# Side-chain swaps in a minibinder for a Sphingobacterium DUF5004 protein

The binder covers a surface of strands and adjoining loops, where aromatic and small nonpolar side chains lie among charged ones. This surface belongs to a DUF5004 domain-containing protein from Sphingobacterium, of which the sequence may be a single domain.

Target sequence: MLKKLLVIGFCISLMSCNDDSVVNPLDVKQTVASELKNTVWTPTYAASNESGTHVREDVSKAYFSKVKFVDDVVELTARSGGVVRYGYDITNADNATSIPDPLQITVKTNYANLIFTVPRNYSDMEMYLKIKEDAPLFYEARYQK

Starting minibinder, 84 residues: SKLKLKISPGDYLKHLENNEYENKDIGSSLMYIEDRKFKLRHKGKDSIITIGEKDIEELFKENSDDPFDFIEAILEKAVELKNQ

Predicted structure:
Amino acid sequence: MLKKLLVIGFCISLMSCNDDSVVNPLDVKQTVASELKNTVWTPTYAASNESGTHVREDVSKAYFSKVKFVDDVVELTARSGGVVRYGYDITNADNATSIPDPLQITVKTNYANLIFTVPRNYSDMEMYLKIKEDAPLFYEARYQK
Amino acid sequence: SKLKLKISPGDYLKHLENNEYENKDIGSSLMYIEDRKFKLRHKGKDSIITIGEKDIEELFKENSDDPFDFIEAILEKAVELKNQ
Repeated sequence: MLKKLLVIGFCISLMSCNDDSVVNPLDVKQTVASELKNTVWTPTYAASNESGTHVREDVSKAYFSKVKFVDDVVELTARSGGVVRYGYDITNADNATSIPDPLQITVKTNYANLIFTVPRNYSDMEMYLKIKEDAPLFYEARYQK
Repeated sequence: SKLKLKISPGDYLKHLENNEYENKDIGSSLMYIEDRKFKLRHKGKDSIITIGEKDIEELFKENSDDPFDFIEAILEKAVELKNQ
């Protein structure tokens, strides 16, 4: 009995390894949230055009010095050391039929744009931040766990 | 930088709309309500603090390089006003 169940389960898994399987978007978002939960990310790369041109900057100048996912929010540590918390959504999962790669996480802020891009294997995280839509100022960073 | 000439105090205060900025080292947090009114939580007590327009502009001039340096300065001012 148990050996037959293992073989059947293994065969089903092999038959479903194609990306053709239909996935419920809510299940995708719940899976991603579970993987992000309690993860802490620190910068490995920083860049911006704050100086007037787009240049790489010292990692200590990353706009957020720490990013932590806690339940349904993202906790952002500012360069000053203060902490702010926002809701987020996995915006490229809304109509997904499979888990997106990379994942696009949009933070629910009053910024023009705050997006994290995370590969499906969660190996790193890229940030793009634009504070005001009509201003040319923007910030980029990369993070790892 | 010339890029910062298009940024206003209001652009930085957007970080606090419906969100708290917390400084755990002093046990305080700040949220922006409207019209230079802030909800300050300090030593376990909540207060509504209004900061004058001239004070906002002065703090912005001194801390325009980073929105969170500005917000931290706002928090410090709110605590000062609470303790008066």

Every structure and outcome here is a computed prediction, not a laboratory measurement. Swaps are always in the binder, and each variant is built on the best design so far and compared with it.

## K4H

Problem: Binder Lys4, in a loop, packs against target Glu50 and forms a salt bridge with it. Is predicted binding lower or higher after K4H?

Solution: Neither; it is essentially the same, so Lys4 stays. Histidine only grazes target Glu50 and Leu137, suggesting that the salt bridge is dispensable.

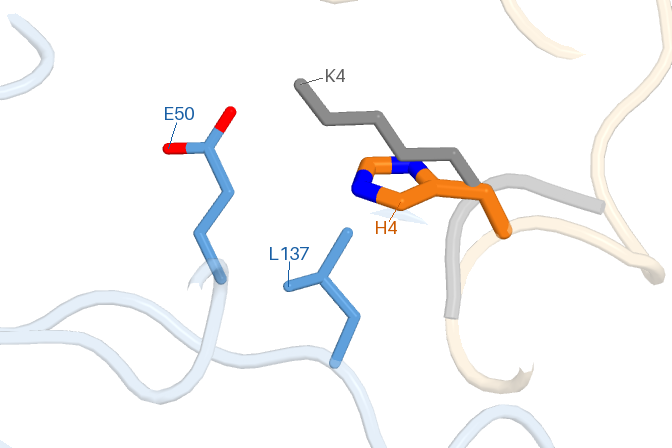
K4H beside target Glu50 and Leu137, with the old side chain gray, the new one orange and target residues blue. Each close-up shows one of several predicted models, with close polar atoms joined by dashes; a bond that most other predictions lack is treated as absent in the text.

## H15R and E20K

Problem: Binder His15, in the first helix, packs against and hydrogen-bonds to target Tyr111, while its backbone bonds to Tyr86. Binder Glu20, in a strand, grazes target Val83 and Val84. Explain whether the H15R/E20K variant gains or loses predicted affinity.

Solution: It loses a great deal and is set aside. No reliable binding arrangement emerges. Both swaps add positive charge, which may be unwelcome here, but their effects cannot be separated.

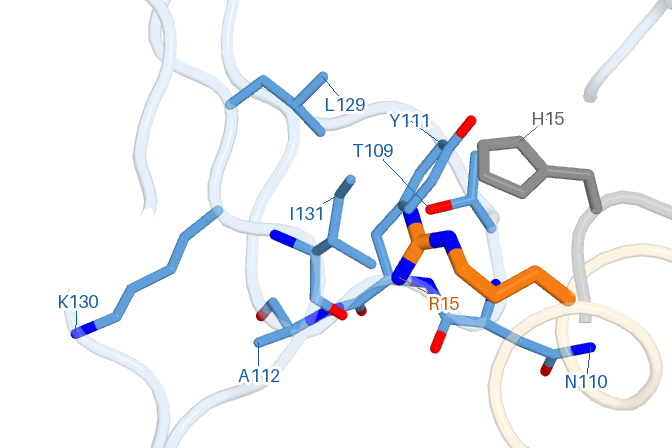
H15R near target Asn110, Tyr111, Ala112 and Ile131.

## S1A and F68Q

Problem: Binder Ser1 hydrogen-bonds to the backbone of target Glu50. Binder Phe68, in the third helix, rests on target Tyr63, Phe64, Ala78 and Val84. Can the S1A/F68Q variant out-bind the best design so far?

Solution: No, it is predicted to fall far short, and its placement is uncertain. Putting a polar amide on a hydrophobic patch is a plausible cause, though S1A may contribute.

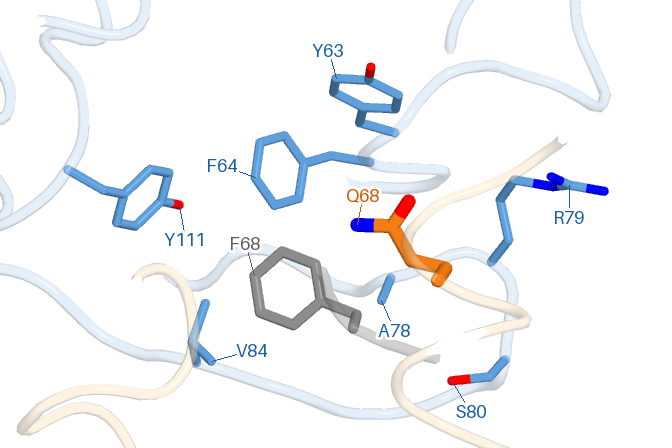
F68Q among target Tyr63, Phe64, Ala78 and Val84.

## F68T

Problem: Binder Phe68 covers that same hydrophobic patch. Is predicted binding lower or higher after F68T alone?

Solution: Much lower, with no dependable fit, so Phe68 stays. Threonine, like glutamine, is smaller and more polar than phenylalanine and probably covers the patch poorly.

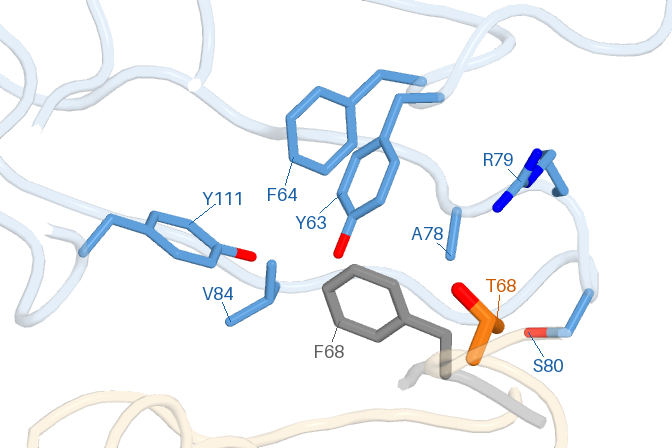
F68T near target Tyr63, Phe64, Ala78 and Val84.

## D69W

Problem: Binder Asp69, also in the third helix, only brushes target Ser80. Explain whether the D69W variant gains or loses predicted affinity.

Solution: It loses heavily and is dropped. The model cannot place it with confidence, a result that aspartate's faint contact does not explain.

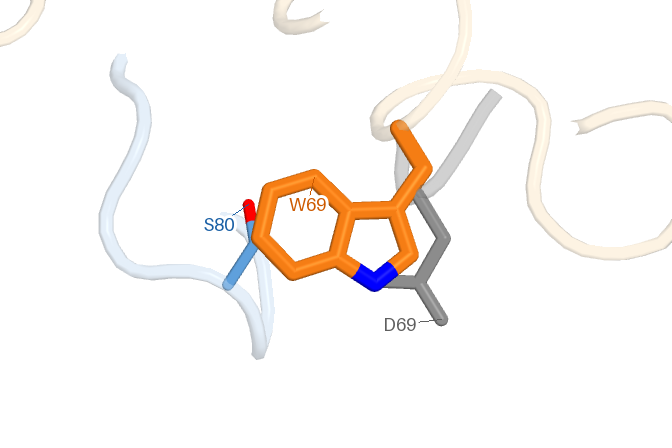
D69W beside target Ser80.

## K6D

Problem: Binder Lys6, in a loop, hydrogen-bonds through its backbone to target Lys132. Can the K6D variant out-bind the best design so far?

Solution: No, it falls far short in the prediction, without a settled arrangement. An acid might seem to suit a nearby target lysine, but the original bond uses the backbone and does not account for the loss.

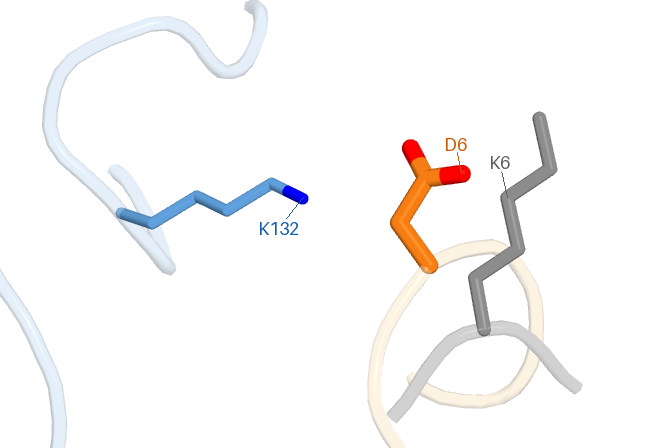
K6D beside target Lys132.

## K6Y

Problem: Binder Lys6 still makes its backbone bond to target Lys132. Is predicted binding lower or higher after K6Y?

Solution: Lower, though less drastically than with aspartate, and placement is again uncertain. Lys6 stays. Both replacements remove a flexible, positive side chain, which may help support the binder's loop.

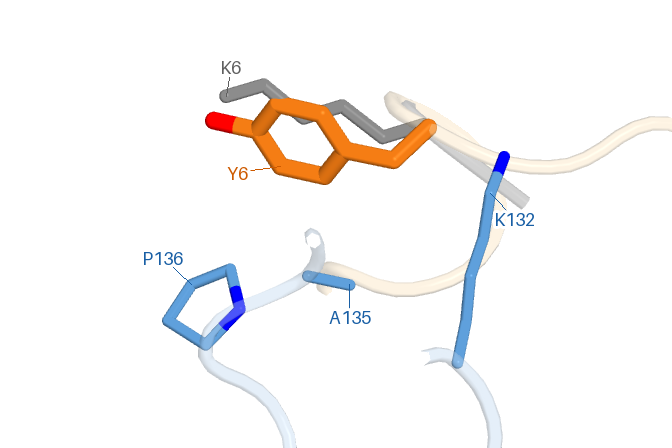
K6Y near target Lys132, Ala135 and Pro136.

## S1H

Problem: Binder Ser1, at the tip of the chain, bonds to the backbone of target Glu50. Explain whether the S1H variant gains or loses predicted affinity.

Solution: Neither; affinity is about conserved, and Ser1 stays. Histidine gives up the bond and just skims target Gly52. The bond seems expendable, which points tentatively to F68Q in the earlier pair.

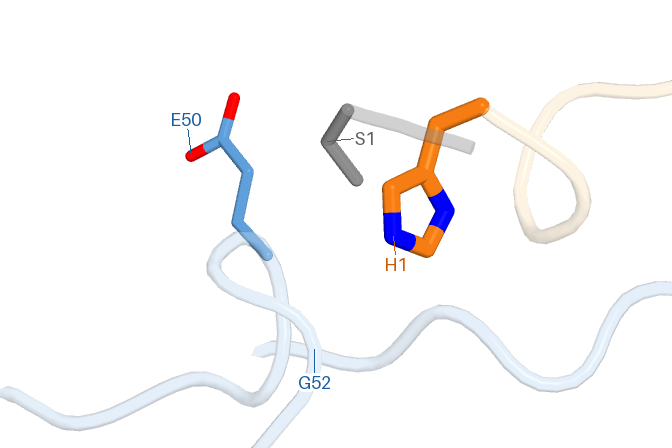
S1H near target Glu50 and Gly52.

## H15K

Problem: Binder His15 lies against target Tyr111 and bonds to both it and Tyr86. Can the H15K variant out-bind the best design so far?

Solution: No, it is predicted to fall far short, with no trustworthy fit. Together with the arginine variant, this suggests that a charged side chain suits these largely nonpolar surroundings poorly.

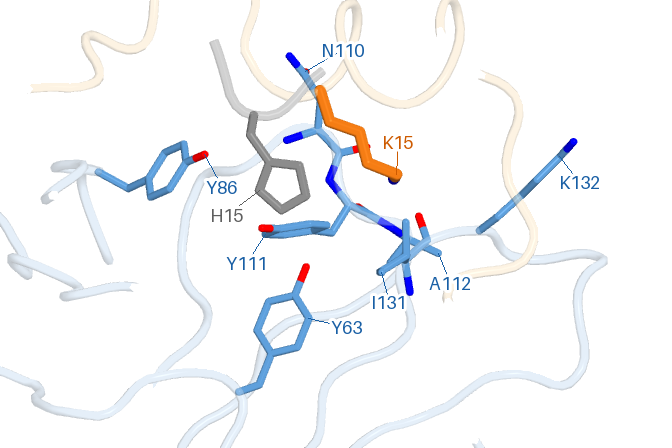
H15K near target Tyr86, Tyr111, Ala112 and Ile131.

## H15M and E22F

Problem: Binder His15 contacts target Tyr86 and Tyr111. Binder Glu22, in the first strand, pairs backbone to backbone with target Val83 and forms a salt bridge with Arg85. Is predicted binding lower or higher after H15M and E22F?

Solution: Much higher, and this becomes the best design so far. Met15 keeps the backbone bond to target Tyr86 and trades the Tyr111 contacts for packing on Ala112. Phe22 keeps the strand pairing without the salt bridge. Binder Asn19 gains a bond to target Arg85, and binder Asp69 a salt bridge to Arg79. Uncharged methionine may fit where lysine and arginine do not, but neither swap can be credited alone.

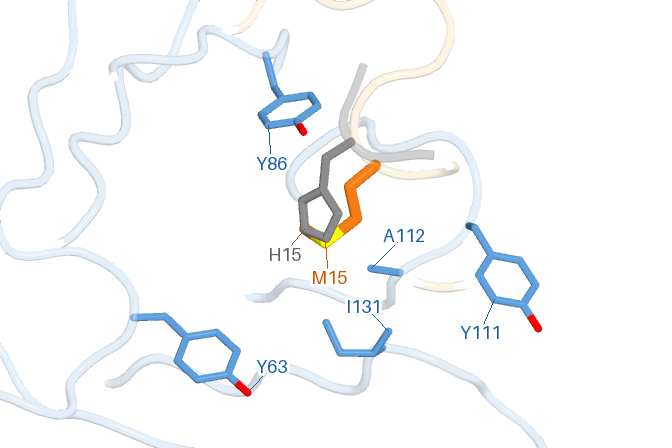
H15M among target Tyr86, Tyr111, Ala112 and Ile131.

## N19G

Problem: Binder Asn19, in the loop before the first strand, now bonds to the backbone of target Arg85 and packs on Tyr86. Explain whether the N19G variant gains or loses predicted affinity.

Solution: It gains a great deal and is carried forward. Glycine makes little contact itself, but binder Glu20 now forms both a backbone bond and a salt bridge with target Arg85, and binder Met15 reaches Tyr111. Although binder Asp69 loses its salt bridge, glycine's flexibility and small size probably let the strands pair more fully.

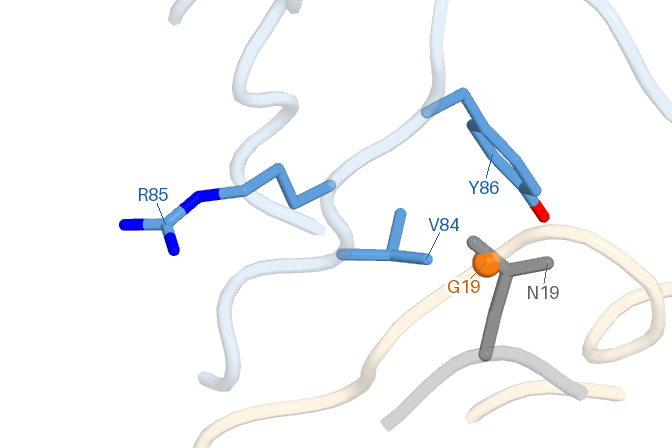
N19G beside target Val84, Arg85 and Tyr86.

## I7A

Problem: Binder Ile7, in a loop, lightly touches target Tyr111. Can the I7A variant out-bind the best design so far?

Solution: Yes, it is predicted to, and the swap is kept. Alanine's contact is just as light, but binder Tyr12 now packs on target Tyr111, and binder Lys14 on Asn110. Less bulk may let the first helix settle closer.

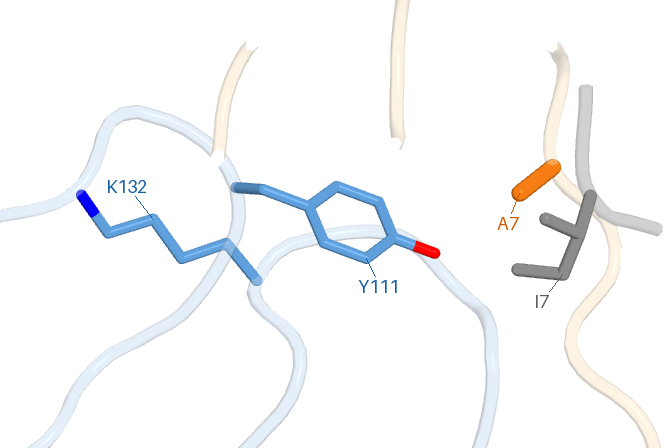
I7A near target Tyr111 and Lys132.

## K14A

Problem: Binder Lys14, in the first helix, lies against target Asn110 and Tyr111. Is predicted binding lower or higher after K14A?

Solution: Neither; it is about the same, so Lys14 stays. Alanine still packs on target Asn110, and the lost contact with Tyr111 appears to matter little.

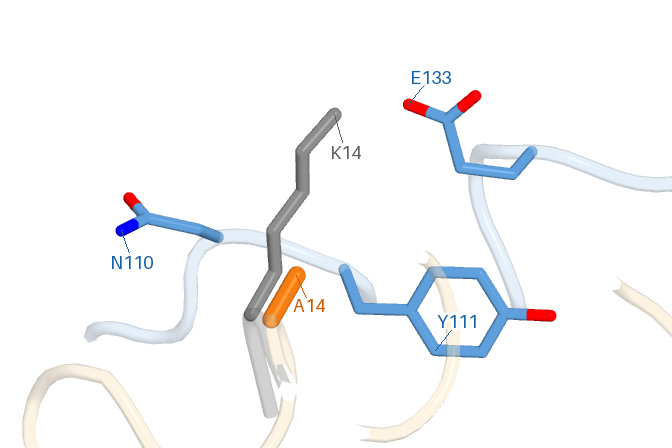
K14A near target Asn110, Tyr111 and Glu133.

## D11H and Y21Q

Problem: Binder Asp11, in the first helix, packs on target Tyr111 near the like-charged Glu133. Binder Tyr21, in the first strand, hydrogen-bonds to target Ser80 and the backbone of Gly82, on which it also rests. Explain whether the D11H/Y21Q variant gains or loses predicted affinity.

Solution: It loses heavily and is dropped. His11 still packs on target Tyr111, but Gln21 merely grazes Val83 and Val84. The binder shifts, and its Glu20 loses the salt bridge to target Arg85. Removing tyrosine's ring and hydroxyl is the likelier cause, although neither swap is tested alone.

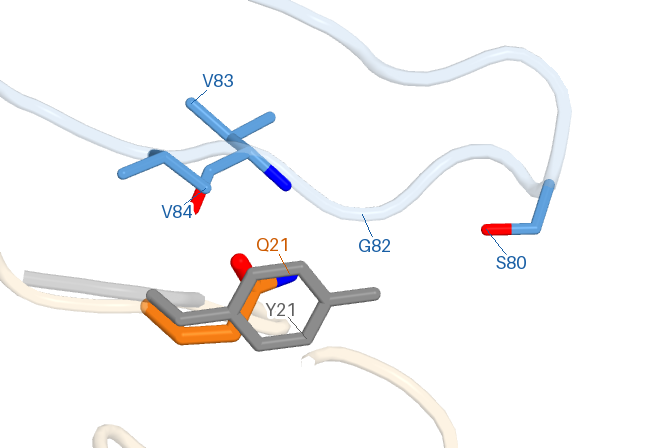
Y21Q near target Ser80, Gly82, Val83 and Val84.

## D69G

Problem: Binder Asp69 is again only brushing target Ser80. Can the D69G variant out-bind the best design so far?

Solution: No, it falls far short in the prediction. Glycine makes no lasting contact, and binder Met15, Glu20 and Asp66 lose interactions with target Ala112, Arg85 and Tyr63, respectively. Since tryptophan also fares badly, aspartate itself may matter, perhaps by stabilizing the start of its helix or complementing target Arg79.

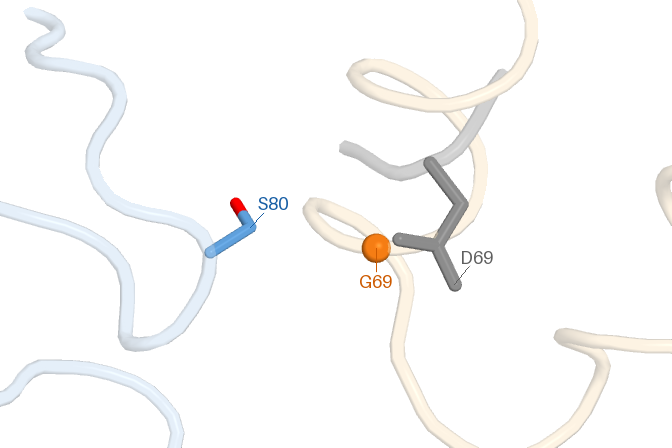
D69G beside target Ser80.

## E17D and D69S

Problem: Binder Glu17, in the first helix, packs against and hydrogen-bonds to target Asn110, while binder Asp69 skims target Ser80. Is predicted binding lower or higher after E17D and D69S?

Solution: Lower, so neither is kept. The shorter Asp17 retains the bond without the packing, and Ser69 grazes target Arg79. Binder Glu20 loses its backbone bond and salt bridge to target Arg85, which may explain the decline. Either swap could be responsible.

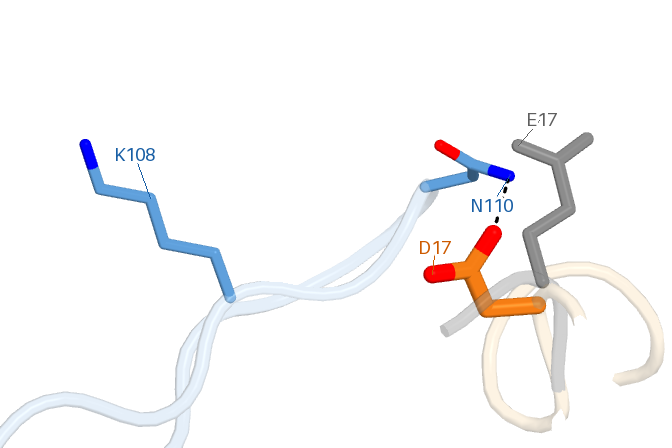
E17D near target Lys108 and Asn110.

## E17P

Problem: Binder Glu17 holds its bond and packing with target Asn110. Explain whether the E17P variant gains or loses predicted affinity.

Solution: It loses a great deal and is set aside. Proline packs on target Tyr86 instead, binder Glu20 lets go of Arg85, and binder Tyr21 loses its bond to Gly82. Like aspartate, proline lacks glutamate's reach, and its rigid ring may also distort the approach to the strand.

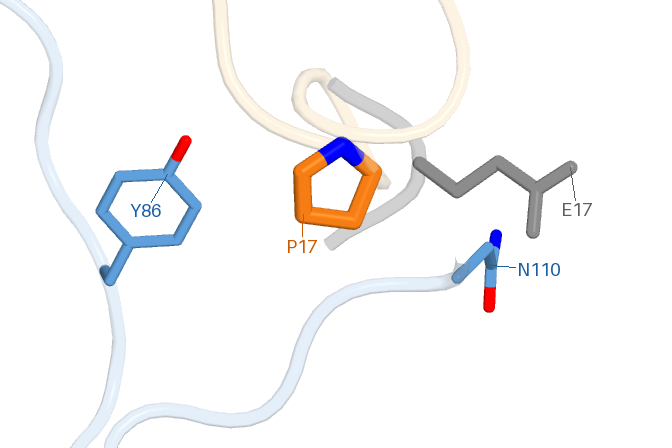
E17P near target Tyr86 and Asn110.

## What this target wants from a binder

The best design overall carries I7A, H15M, N19G and E22F. It has a confidently modelled interface and is predicted to bind far better than the start.

Final sequence: SKLKLKASPGDYLKMLENGEYFNKDIGSSLMYIEDRKFKLRHKGKDSIITIGEKDIEELFKENSDDPFDFIEAILEKAVELKNQ

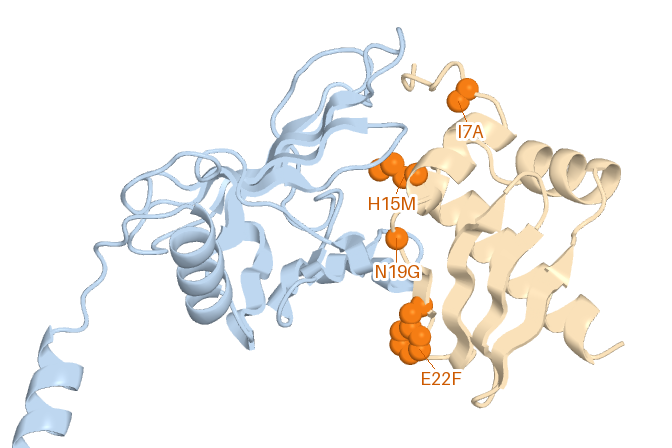
The whole final complex, with the target pale blue, the binder pale orange and side chains that differ from the start as orange spheres.

The predictions favor a large hydrophobic side chain at binder position 68, covering target Tyr63, Phe64, Ala78 and Val84, and an uncharged one at 15, against target Tyr111 and Ala112. They favor a binder strand paired with target Val83 and Arg85, preceded by glycine at 19. Along that strand, glutamate at 20 meets Arg85, tyrosine at 21 reaches Ser80 and Gly82, and phenylalanine at 22 is supported only together with Met15. Glutamate at binder position 17 suits target Asn110, and a small residue suits position 7.

Binder positions 1, 4 and 14 tolerate the single swaps tried. The predictions argue against positive charge at 15, smaller polar residues at 68, proline at 17, and replacing binder Lys6 or Asp69, whose side chains seem to matter more than their contacts suggest.